# Design review: an antibody Fv against an XRE family regulator

Target, an XRE family transcriptional regulator from Bacillota: MISYRPFYETLYKKNITEYALIFKHGIPANTIHRMKHGEAITTKTLDVLCNILDCPVSDIIEFVKSDS

Starting Fv: VH: EVQLLESGGGLVQPGGSLRLSCGASGFNIGNHDISWVRQAPQKGLEWVSGISRLSRRINYADSVKGRFTISRDNSRNTVYLQMNSLRAEDTAIYYCAKAKPYEGGPGIGTSLDPWGQGTLVTVSS VL: DIVMTQSPDSLAVSLGERATINCKSSQSSDNYPFLNWGLAWYQQKPGQPPKVLISWVSKRASGVPDRFSGSGSGTDFTLTINSLQAEDVAVYFCQQDLFGPFTFGQGTRLEIK

Co-folded model of the target and the binder:
């Protein structure tokens, strides 16, 4: 499973809000909505987010291994 | 059958050191995030430290940062807490617990299940 | 760090009655809407380690009776026990489980009146 926990940790550590991502940096609100619901994002979105947040991809997503 | 067992607690003088172990049985500890939580006498629960399954995310409570080090040895199915420069306020029962992720939403929201029985650390002169 | 504050510190409730425990976070969902997702509740009986009751604000853990429910959003979260049973005498803790350090509330002692 791909988790967006690193993304939310990065926002918190850098004191950046979802509001700023949408209205200051121009991230589509639907992209933020998709991440909240565990839906897929594109690698282009990862590129954009890493540039805005000045961080590696591992600060946006991680793989979580299931035991089921 | 899924169990965690803490060991390595005891009596130690201020400024001393102890190493706690959290051994897993019935599951592979290498697949899970592990946390240490302590409970002092007459106090509530205090989250102390956590380590992700790949050891890429390690976090400490401010009260222990710089003094405690969490690590894992997946070949021994064990997580460790190295406690240095111990103080009287570190006296507590120390639990380890497995983080259980939830499916759904953004993949956030973990809870601690199961917990070990705890090991007592007493820091006294 | 995100501080979690519970109220009340203790309460006494008659068998079969409703108990309500509140938990308030120092961070609001106004700035971080995802904070509404990372709240868990634990029960600790004397001489035992804590046991998870509720995760993700309102999702009951496996084997937890229907009389336990969680709700809330923003900064304010609630654990409700409908029709209190004698076995529910314990200390209850909330926890935010989003960001390390994953802080707990100070605890609420529940007793039979």
């Amino acid at each position: 499973m791909i988790s967006y926990r690193p993304f939310y940790e990065t926002l918190y550590k850098k004191n950046i809000t979802e509001y700023a991502l949408i209205f200051k940096h121009g991230i589509p609100a639907n992209t933020i909505h998709r991440m909240k619901h565990g839906e897929a994002i594109t690698t282009k979105t990862l590129d954009v987010l890493c540039n805005i947040l000045d961080c590696p991809v591992s600060d946006i997503i991680e793989f979580v291994k299931s035991d089921s | 059958e899924v169990q965690l067992l803490e060991s390595g607690g005891g009596l130690v003088q201020p400024g001393g050191s102890l190493r706690l172990s959290c051994g897993a049985s019935g599951f592979n500890i290498g697949n899970h995030d592990i946390s240490w939580v302590r409970q002092a006498p007459q106090k509530g629960l205090e989250w102390v430290s956590g380590i992700s399954r790949l050891s890429r995310r390690i976090n400490y409570a401010d009260s222990v940062k710089g003094r405690f080090t969490i690590s894992r040895d997946n070949s021994r199915n064990t997580v460790y807490l190295q406690m240095n420069s111990l103080r009287a306020e570190d006296t507590a029962i120390y639990y380890c617990a497995k983080a259980k992720p939830y499916e759904g939403g953004p993949g956030i929201g973990t809870s601690l299940d199961p917990w070990g029985q705890g090991t007592l650390v007493t820091v006294s002169s | 760090d995100i501080v979690m504050t519970q109220s009340p510190d203790s309460l006494a409730v008659s068998l079969g009655e409703r108990a309500t425990i509140n938990c308030k976070s120092s961070q609001s969902s106004d700035n971080y809407p995802f904070l509404n997702w990372g709240l868990a509740w634990y029960q600790q009986k004397p001489g035992q380690p804590p046991k998870v009751l509720i995760s993700w604000v309102s999702k009951r853990a496996s084997g937890v009776p229907d009389r336990f429910s969680g709700s809330g959003s923003g900064t304010d979260f609630t654990l409700t026990i409908n029709s209190l049973q004698a076995e529910d005498v314990a200390v209850y803790f909330c926890q935010q489980d989003l960001f390390g350090p994953f802080t707990f509330g100070q605890g609420t002692r529940l007793e039979i009146k």

The site centred on the target helix bearing Arg5, Tyr8, Glu9 and Tyr12. The light chain covered its tyrosines, CDR-H3 bonded to the backbone of target Tyr4 and Gly38, and the other heavy-chain loops reached target Glu62, Lys65 and Asp67. Numbering is sequential along each chain. All structures and binding outcomes here were computed, not measured.

## CDR-L3 and the edge of CDR-H3

The first candidate put aspartate in place of both light-chain Leu98, whose backbone bonded to target Arg5, and Phe99, which lay against target Tyr8, Glu9 and Tyr12. Predicted binding went down. No reliable pose emerged, though carboxylates probably suited this aromatic, partly acidic patch poorly.

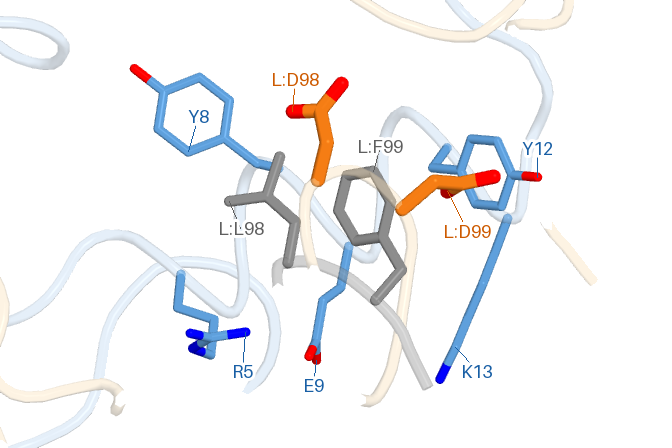
Aspartates at light-chain 98 and 99, overlaid on the parent pose near target Arg5, Tyr8 and Tyr12, with old side chains gray, new ones orange and target residues blue. Each close-up shows one of several predicted models, with close polar atoms joined by dashes; the text goes by what most predictions agree on, which may be fewer bonds.

Phenylalanine in place of heavy-chain Tyr102, which grazed target Met1, appeared neutral in the model. The graze persisted and light-chain Asn31 reached target Thr17. The hydroxyl seemed dispensable.

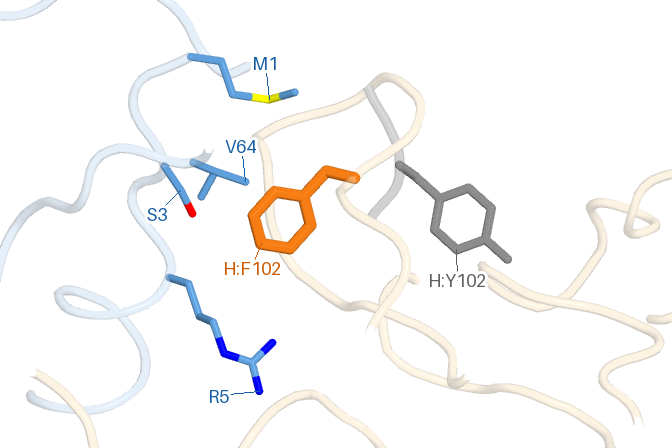
Phenylalanine at heavy-chain 102, with target Met1, Ser3, Arg5 and Val64.

A candidate with asparagine in place of the same Tyr102 kept the predicted affinity of the parent sequence. Asparagine made no lasting contact, suggesting that the ring contributed little either. Tyrosine stayed.

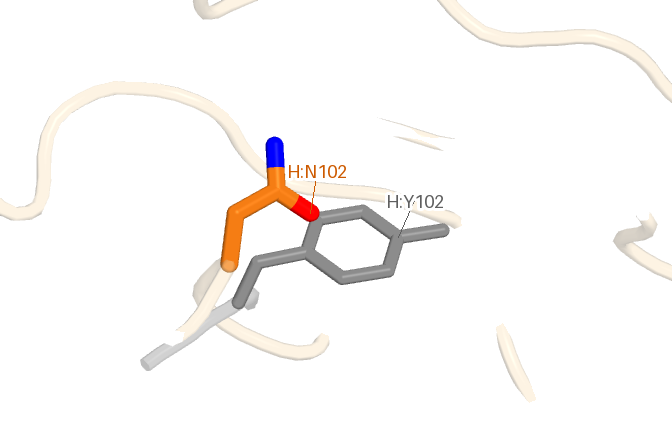
Asparagine at heavy-chain 102, with no target residue near enough to draw.

Glutamate in place of light-chain Leu98 and arginine in place of Phe99 revisited the contacts with target Arg5 and the helix face. Against the parent sequence, the pair likely lost on modelled binding. Again no dependable pose formed; charge of either sign may be unwelcome at position 99, though neither edit was isolated.

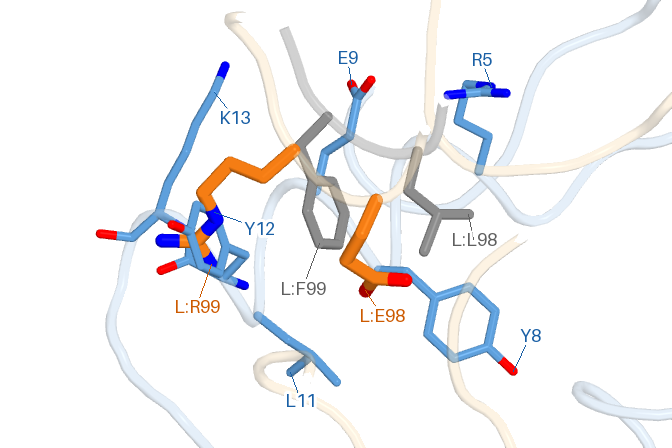
Light-chain Glu98 and Arg99, overlaid on the parent pose near target Arg5, Glu9 and Tyr12.

Valine in place of light-chain Pro101, which had no stable target contact, seemed to help predicted binding and was carried forward. Valine also stayed off the target, but the pose shifted. Heavy-chain Asp33 formed a salt bridge with target Arg5, and heavy-chain Arg53 took over from Arg57 in pairing with target Glu62, while nearing the like-charged Arg5. Light-chain Leu98 lost its backbone bond. The benefit was probably indirect, through loop shape.

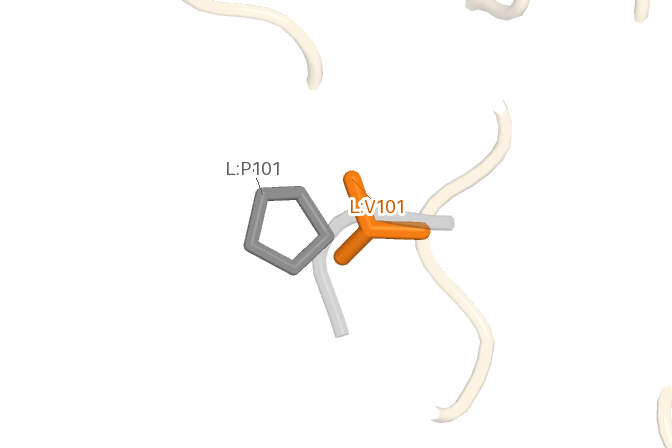
Valine at light-chain 101, with no target residue within drawing range.

## CDR-L1, CDR-H1 and the CDR-H3 tip

Next came proline in place of heavy-chain Gly109, which had no lasting contact, and phenylalanine in place of light-chain Tyr32, which touched target Tyr12 and hydrogen-bonded to Asn15. With these introduced, computed binding improved, and both were kept. Proline rested on target Arg5, phenylalanine on target Tyr12 and Asn15. Heavy-chain Asn31 gained hydrogen bonds to target Lys65 and Asp67, and heavy-chain Arg53 to target Ser3. A stiffer loop or better nonpolar packing could have been responsible.

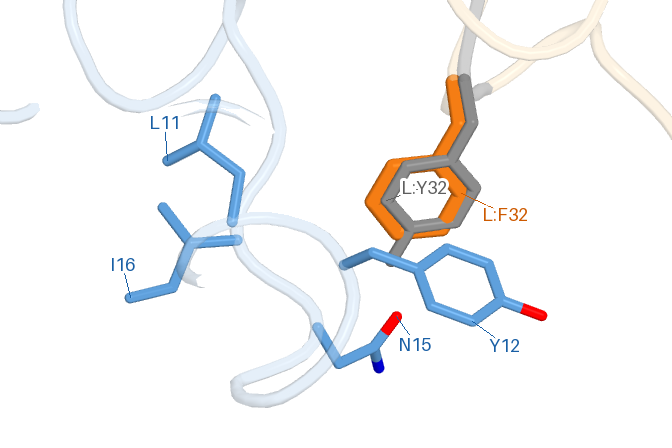
Phenylalanine at light-chain 32, with target Leu11, Tyr12, Asn15 and Ile16.

With proline in place of light-chain Asn31, which leaned on target Thr17, predicted binding stayed put. Proline held that contact and light-chain Phe32 joined it, apparently adding little. The parent sequence was unchanged.

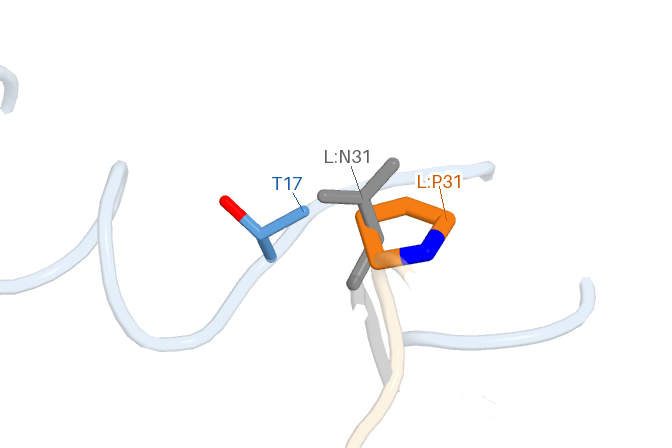
Proline at light-chain 31 beside target Thr17.

Methionine in place of heavy-chain His32, which hydrogen-bonded to target Asp67, came with glycine in place of light-chain Leu98, by then against target Tyr12. The pair appeared to compromise predicted binding severely. Neither new residue held a contact, so losing the polar anchor, the nonpolar cover or both was the likely cause.

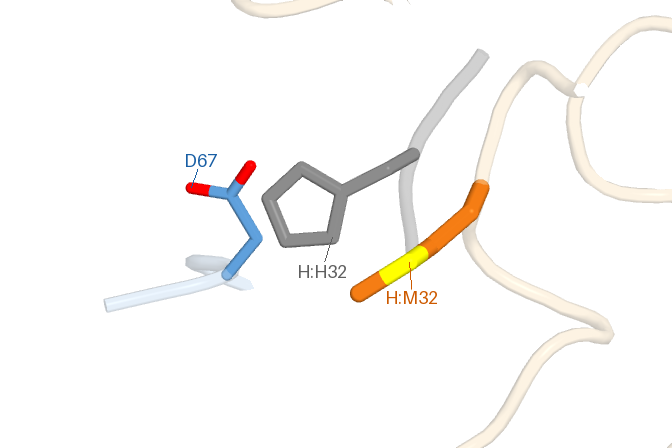
Methionine at heavy-chain 32, with target Asp67.

Another candidate had asparagine in place of heavy-chain Gly104, which skimmed target Lys36, His37 and Gly38, and arginine in place of light-chain Phe34, which nestled among target Tyr8, Leu11 and Tyr12. It lost predicted affinity. Asparagine remained peripheral, arginine retained only target Tyr8, and heavy-chain Asn31 lost its bond to the target Lys65 backbone. A charged side chain probably filled the hydrophobic patch less well.

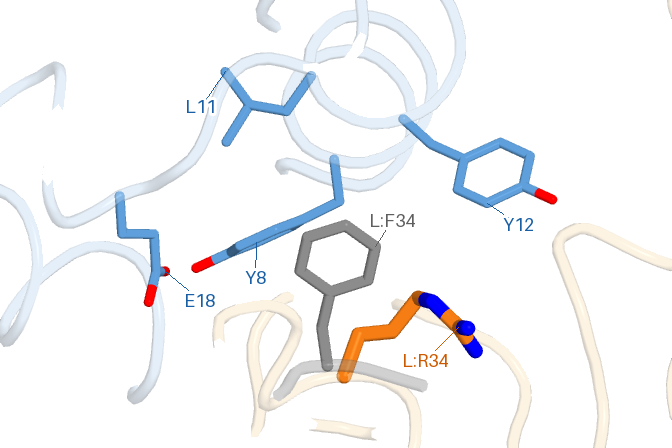
Arginine at light-chain 34, with target Tyr8, Leu11, Tyr12 and Glu18.

Glutamine in place of heavy-chain Gly107, whose backbone bonded to target Ser3, accompanied asparagine in place of light-chain Gly100, which brushed target Arg5. This candidate likely trailed the parent sequence in computed binding. Glutamine lay against target Met1 and Ser3 without that bond, while asparagine still only brushed Arg5. Either loop may have needed glycine's flexibility.

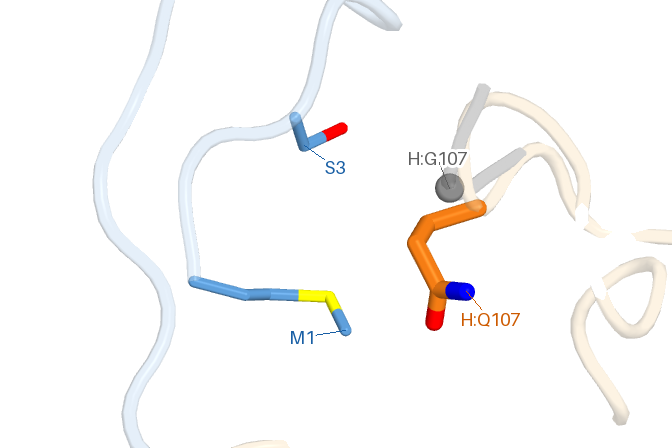
Glutamine at heavy-chain 107, with target Met1 and Ser3.

Phenylalanine in place of heavy-chain Leu112, which made no stable contact, was paired with proline in place of light-chain Asn31, against target Thr17. Together they seemed to help modelled binding, and both entered the parent sequence. Phe112 stayed off the target; light-chain Phe32 reached target Thr17, and heavy-chain Pro106 settled on target Tyr4 but lost its bond to Ser3. Since the proline edit alone had been neutral, Phe112 probably mattered, by itself or in combination, perhaps by supporting CDR-H3.

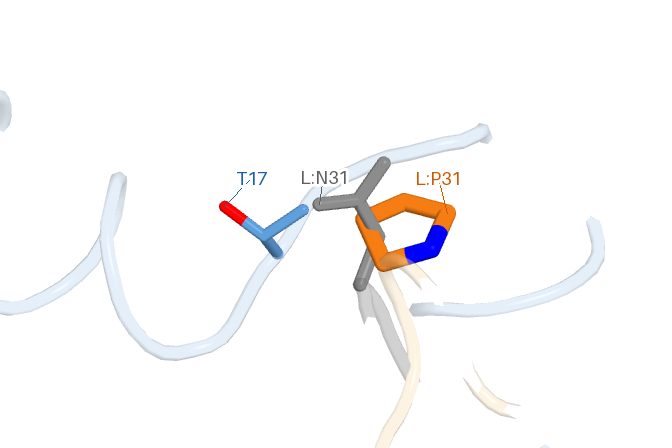
Proline in place of light-chain Asn31, next to target Thr17.

Tyrosine went in place of both heavy-chain Pro101, which lacked a steady contact, and light-chain Phe32, which touched target Tyr12, Asn15 and Thr17. Predicted binding declined. Tyr101 grazed target Arg5, Tyr32 regained its bond to target Asn15, and light-chain Gln27 bonded to target Tyr12. However, packing against target Thr17 and Tyr4 was lost, which may have outweighed the new bonds.

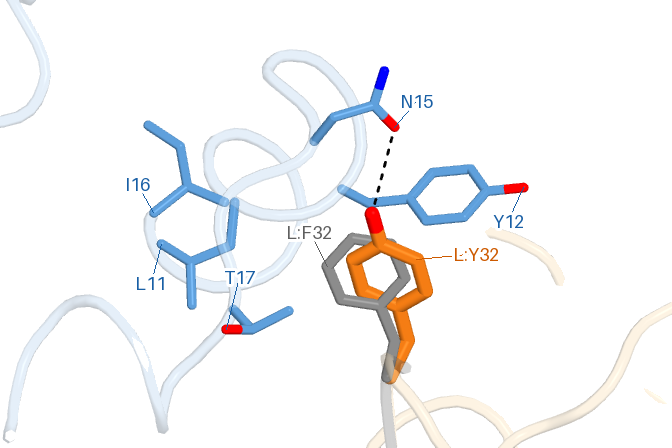
Tyrosine at light-chain 32, with target Tyr12, Asn15 and Thr17.

## Around target Tyr12 and Asp67

With tyrosine in place of both light-chain Leu35 and Leu98, each resting on target Tyr12, computed binding went down sharply. Tyr35 scarcely reached that ring, Tyr98 held no contact, and heavy-chain Asn28 and Arg53 lost bonds to target Asp67 and Ser3, respectively. The larger rings may not have fitted.

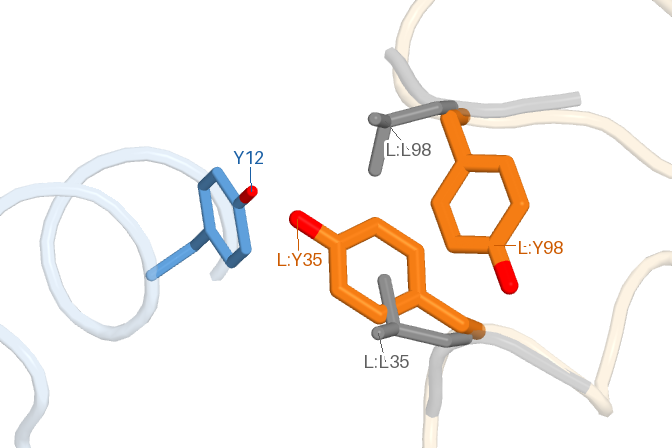
Tyrosines at light-chain 35 and 98, with target Tyr12.

Asparagine in place of light-chain Asp97, by then without a stable contact, came with methionine in place of light-chain Phe99, on target Tyr8, Glu9 and Tyr12. The pair appeared to boost predicted binding and was retained. Methionine kept target Glu9 and Tyr12, while Asn97 stayed clear. Light-chain Trp56 reached target Lys36, and heavy-chain Pro106 regained its bond to target Ser3. Heavy-chain Arg53 left target Ser3 and Arg5 to bond with the Phe63 backbone, and heavy-chain Asn28 lost its bond to target Asp67. Reduced repulsion between the arginines may have helped, but neither edit could be credited alone.

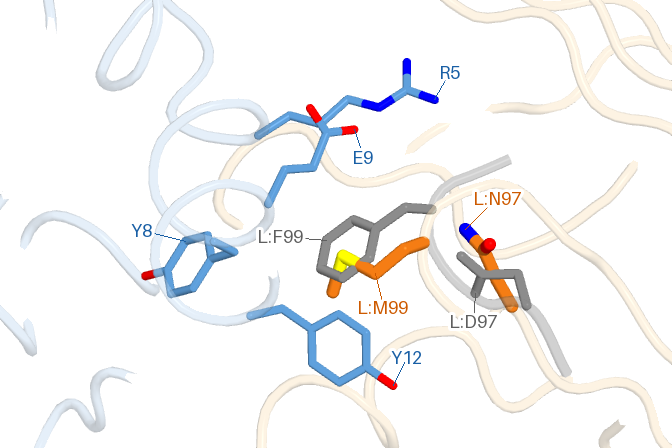
Light-chain Asn97 and Met99, with target Arg5, Tyr8, Glu9 and Tyr12.

The next candidate had alanine in place of heavy-chain Asn31, which hydrogen-bonded to target Asp67, and serine in place of light-chain Leu35, against target Tyr12. It lost a great deal of predicted affinity. Alanine only skimmed Asp67, serine held no contact, and heavy-chain Arg53 returned toward target Arg5. Both replacements were probably too short to do the old work.

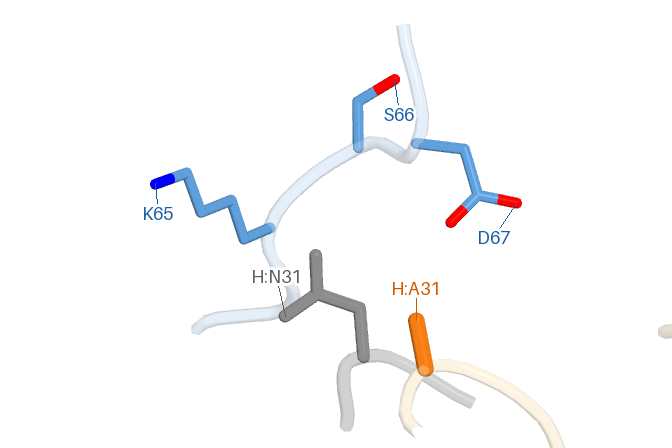
Alanine at heavy-chain 31, with target Lys65, Ser66 and Asp67.

Leucine in place of light-chain Phe34, on target Tyr8, Leu11 and Tyr12, accompanied histidine in place of light-chain Leu98, which no longer held a contact. Against the parent sequence, this likely lost on modelled binding. Histidine hydrogen-bonded to target Tyr12, but Leu34 touched only target Tyr8, and light-chain Phe32 and Leu35 lost target Thr17 and Tyr12, respectively. The new bond apparently could not repay the lost packing.

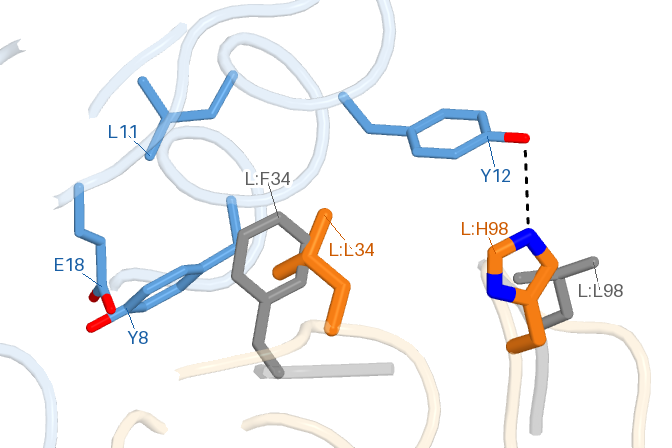
Light-chain Leu34 and His98, with target Tyr8, Leu11, Tyr12 and Glu18.

Aspartate in place of heavy-chain Asn31, bonded to target Asp67, came with phenylalanine in place of light-chain Met99, on target Glu9 and Tyr12. The pair seemed to hurt predicted binding. Phenylalanine recovered target Tyr8, but aspartate lost the bond and lay against target Lys65, and heavy-chain Arg53 again neared target Arg5. Repulsion between the aspartates was a plausible contributor.

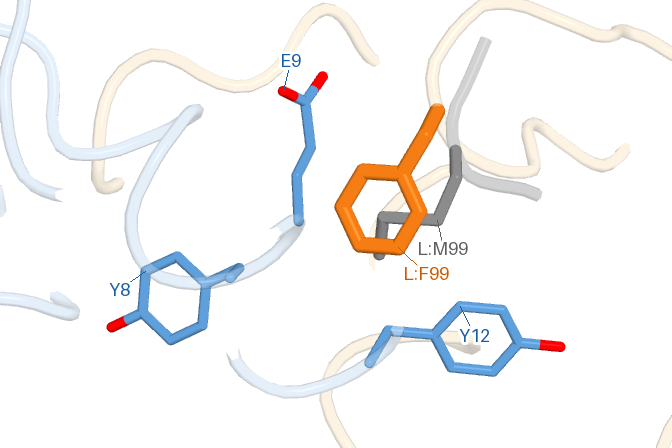
Phenylalanine at light-chain 99, with target Tyr8, Glu9 and Tyr12.

## CDR-H2 and the CDR-H3 backbone

Lysine in place of heavy-chain Arg56, which grazed target Glu62, was combined with asparagine in place of heavy-chain Pro106, which bonded through its backbone to target Ser3 and Tyr4 and lay against Tyr8 and Lys36. With these introduced, computed binding declined steeply. Lysine held no contact. Asparagine kept the packing and made backbone bonds to target Tyr4, Arg5 and Lys36, though not Ser3. The contacts did not explain so large a loss; proline's rigidity may have mattered.

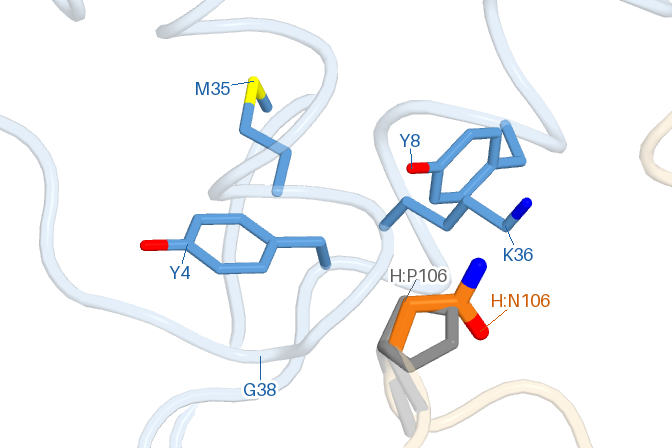
Asparagine at heavy-chain 106, with target Tyr4, Tyr8 and Lys36.

## The whole interface

The best design had far better predicted binding than the start. It carried heavy-chain Pro109 and Phe112 with light-chain Pro31, Phe32, Asn97, Met99 and Val101.

Its sequence: VH: EVQLLESGGGLVQPGGSLRLSCGASGFNIGNHDISWVRQAPQKGLEWVSGISRLSRRINYADSVKGRFTISRDNSRNTVYLQMNSLRAEDTAIYYCAKAKPYEGGPGIPTSFDPWGQGTLVTVSS VL: DIVMTQSPDSLAVSLGERATINCKSSQSSDPFPFLNWGLAWYQQKPGQPPKVLISWVSKRASGVPDRFSGSGSGTDFTLTINSLQAEDVAVYFCQQNLMGVFTFGQGTRLEIK

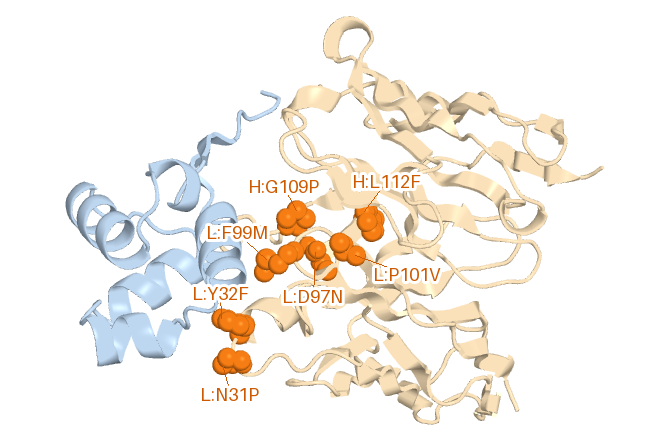
The whole complex, with the target pale blue, the binder pale orange and side chains differing from the start as orange spheres.

The predictions favored nonpolar cover over target Tyr8, Leu11 and Tyr12: aromatic rings at light-chain 32, 34 and 37, leucine at 35, and methionine at 99 alongside Asn97. They favored hydrogen-bonding heavy-chain Asn31 and His32 at target Asp67, acidic heavy-chain Asp33 at target Arg5, and basic heavy-chain Arg57 at target Glu9 and Glu62. In CDR-H3, Gly105 and Pro106 supplied backbone bonds, while Ile108 and Pro109 covered target Arg5. Light-chain Val101 and heavy-chain Phe112 appeared to help indirectly.

The predictions disfavored charge at light-chain 34, 98 and 99, replacement of light-chain Leu35 or Leu98, removal of the partners of target Asp67, and changes to heavy-chain Pro106 or Gly107. All of these cautions came from paired edits, so each position's share remained uncertain.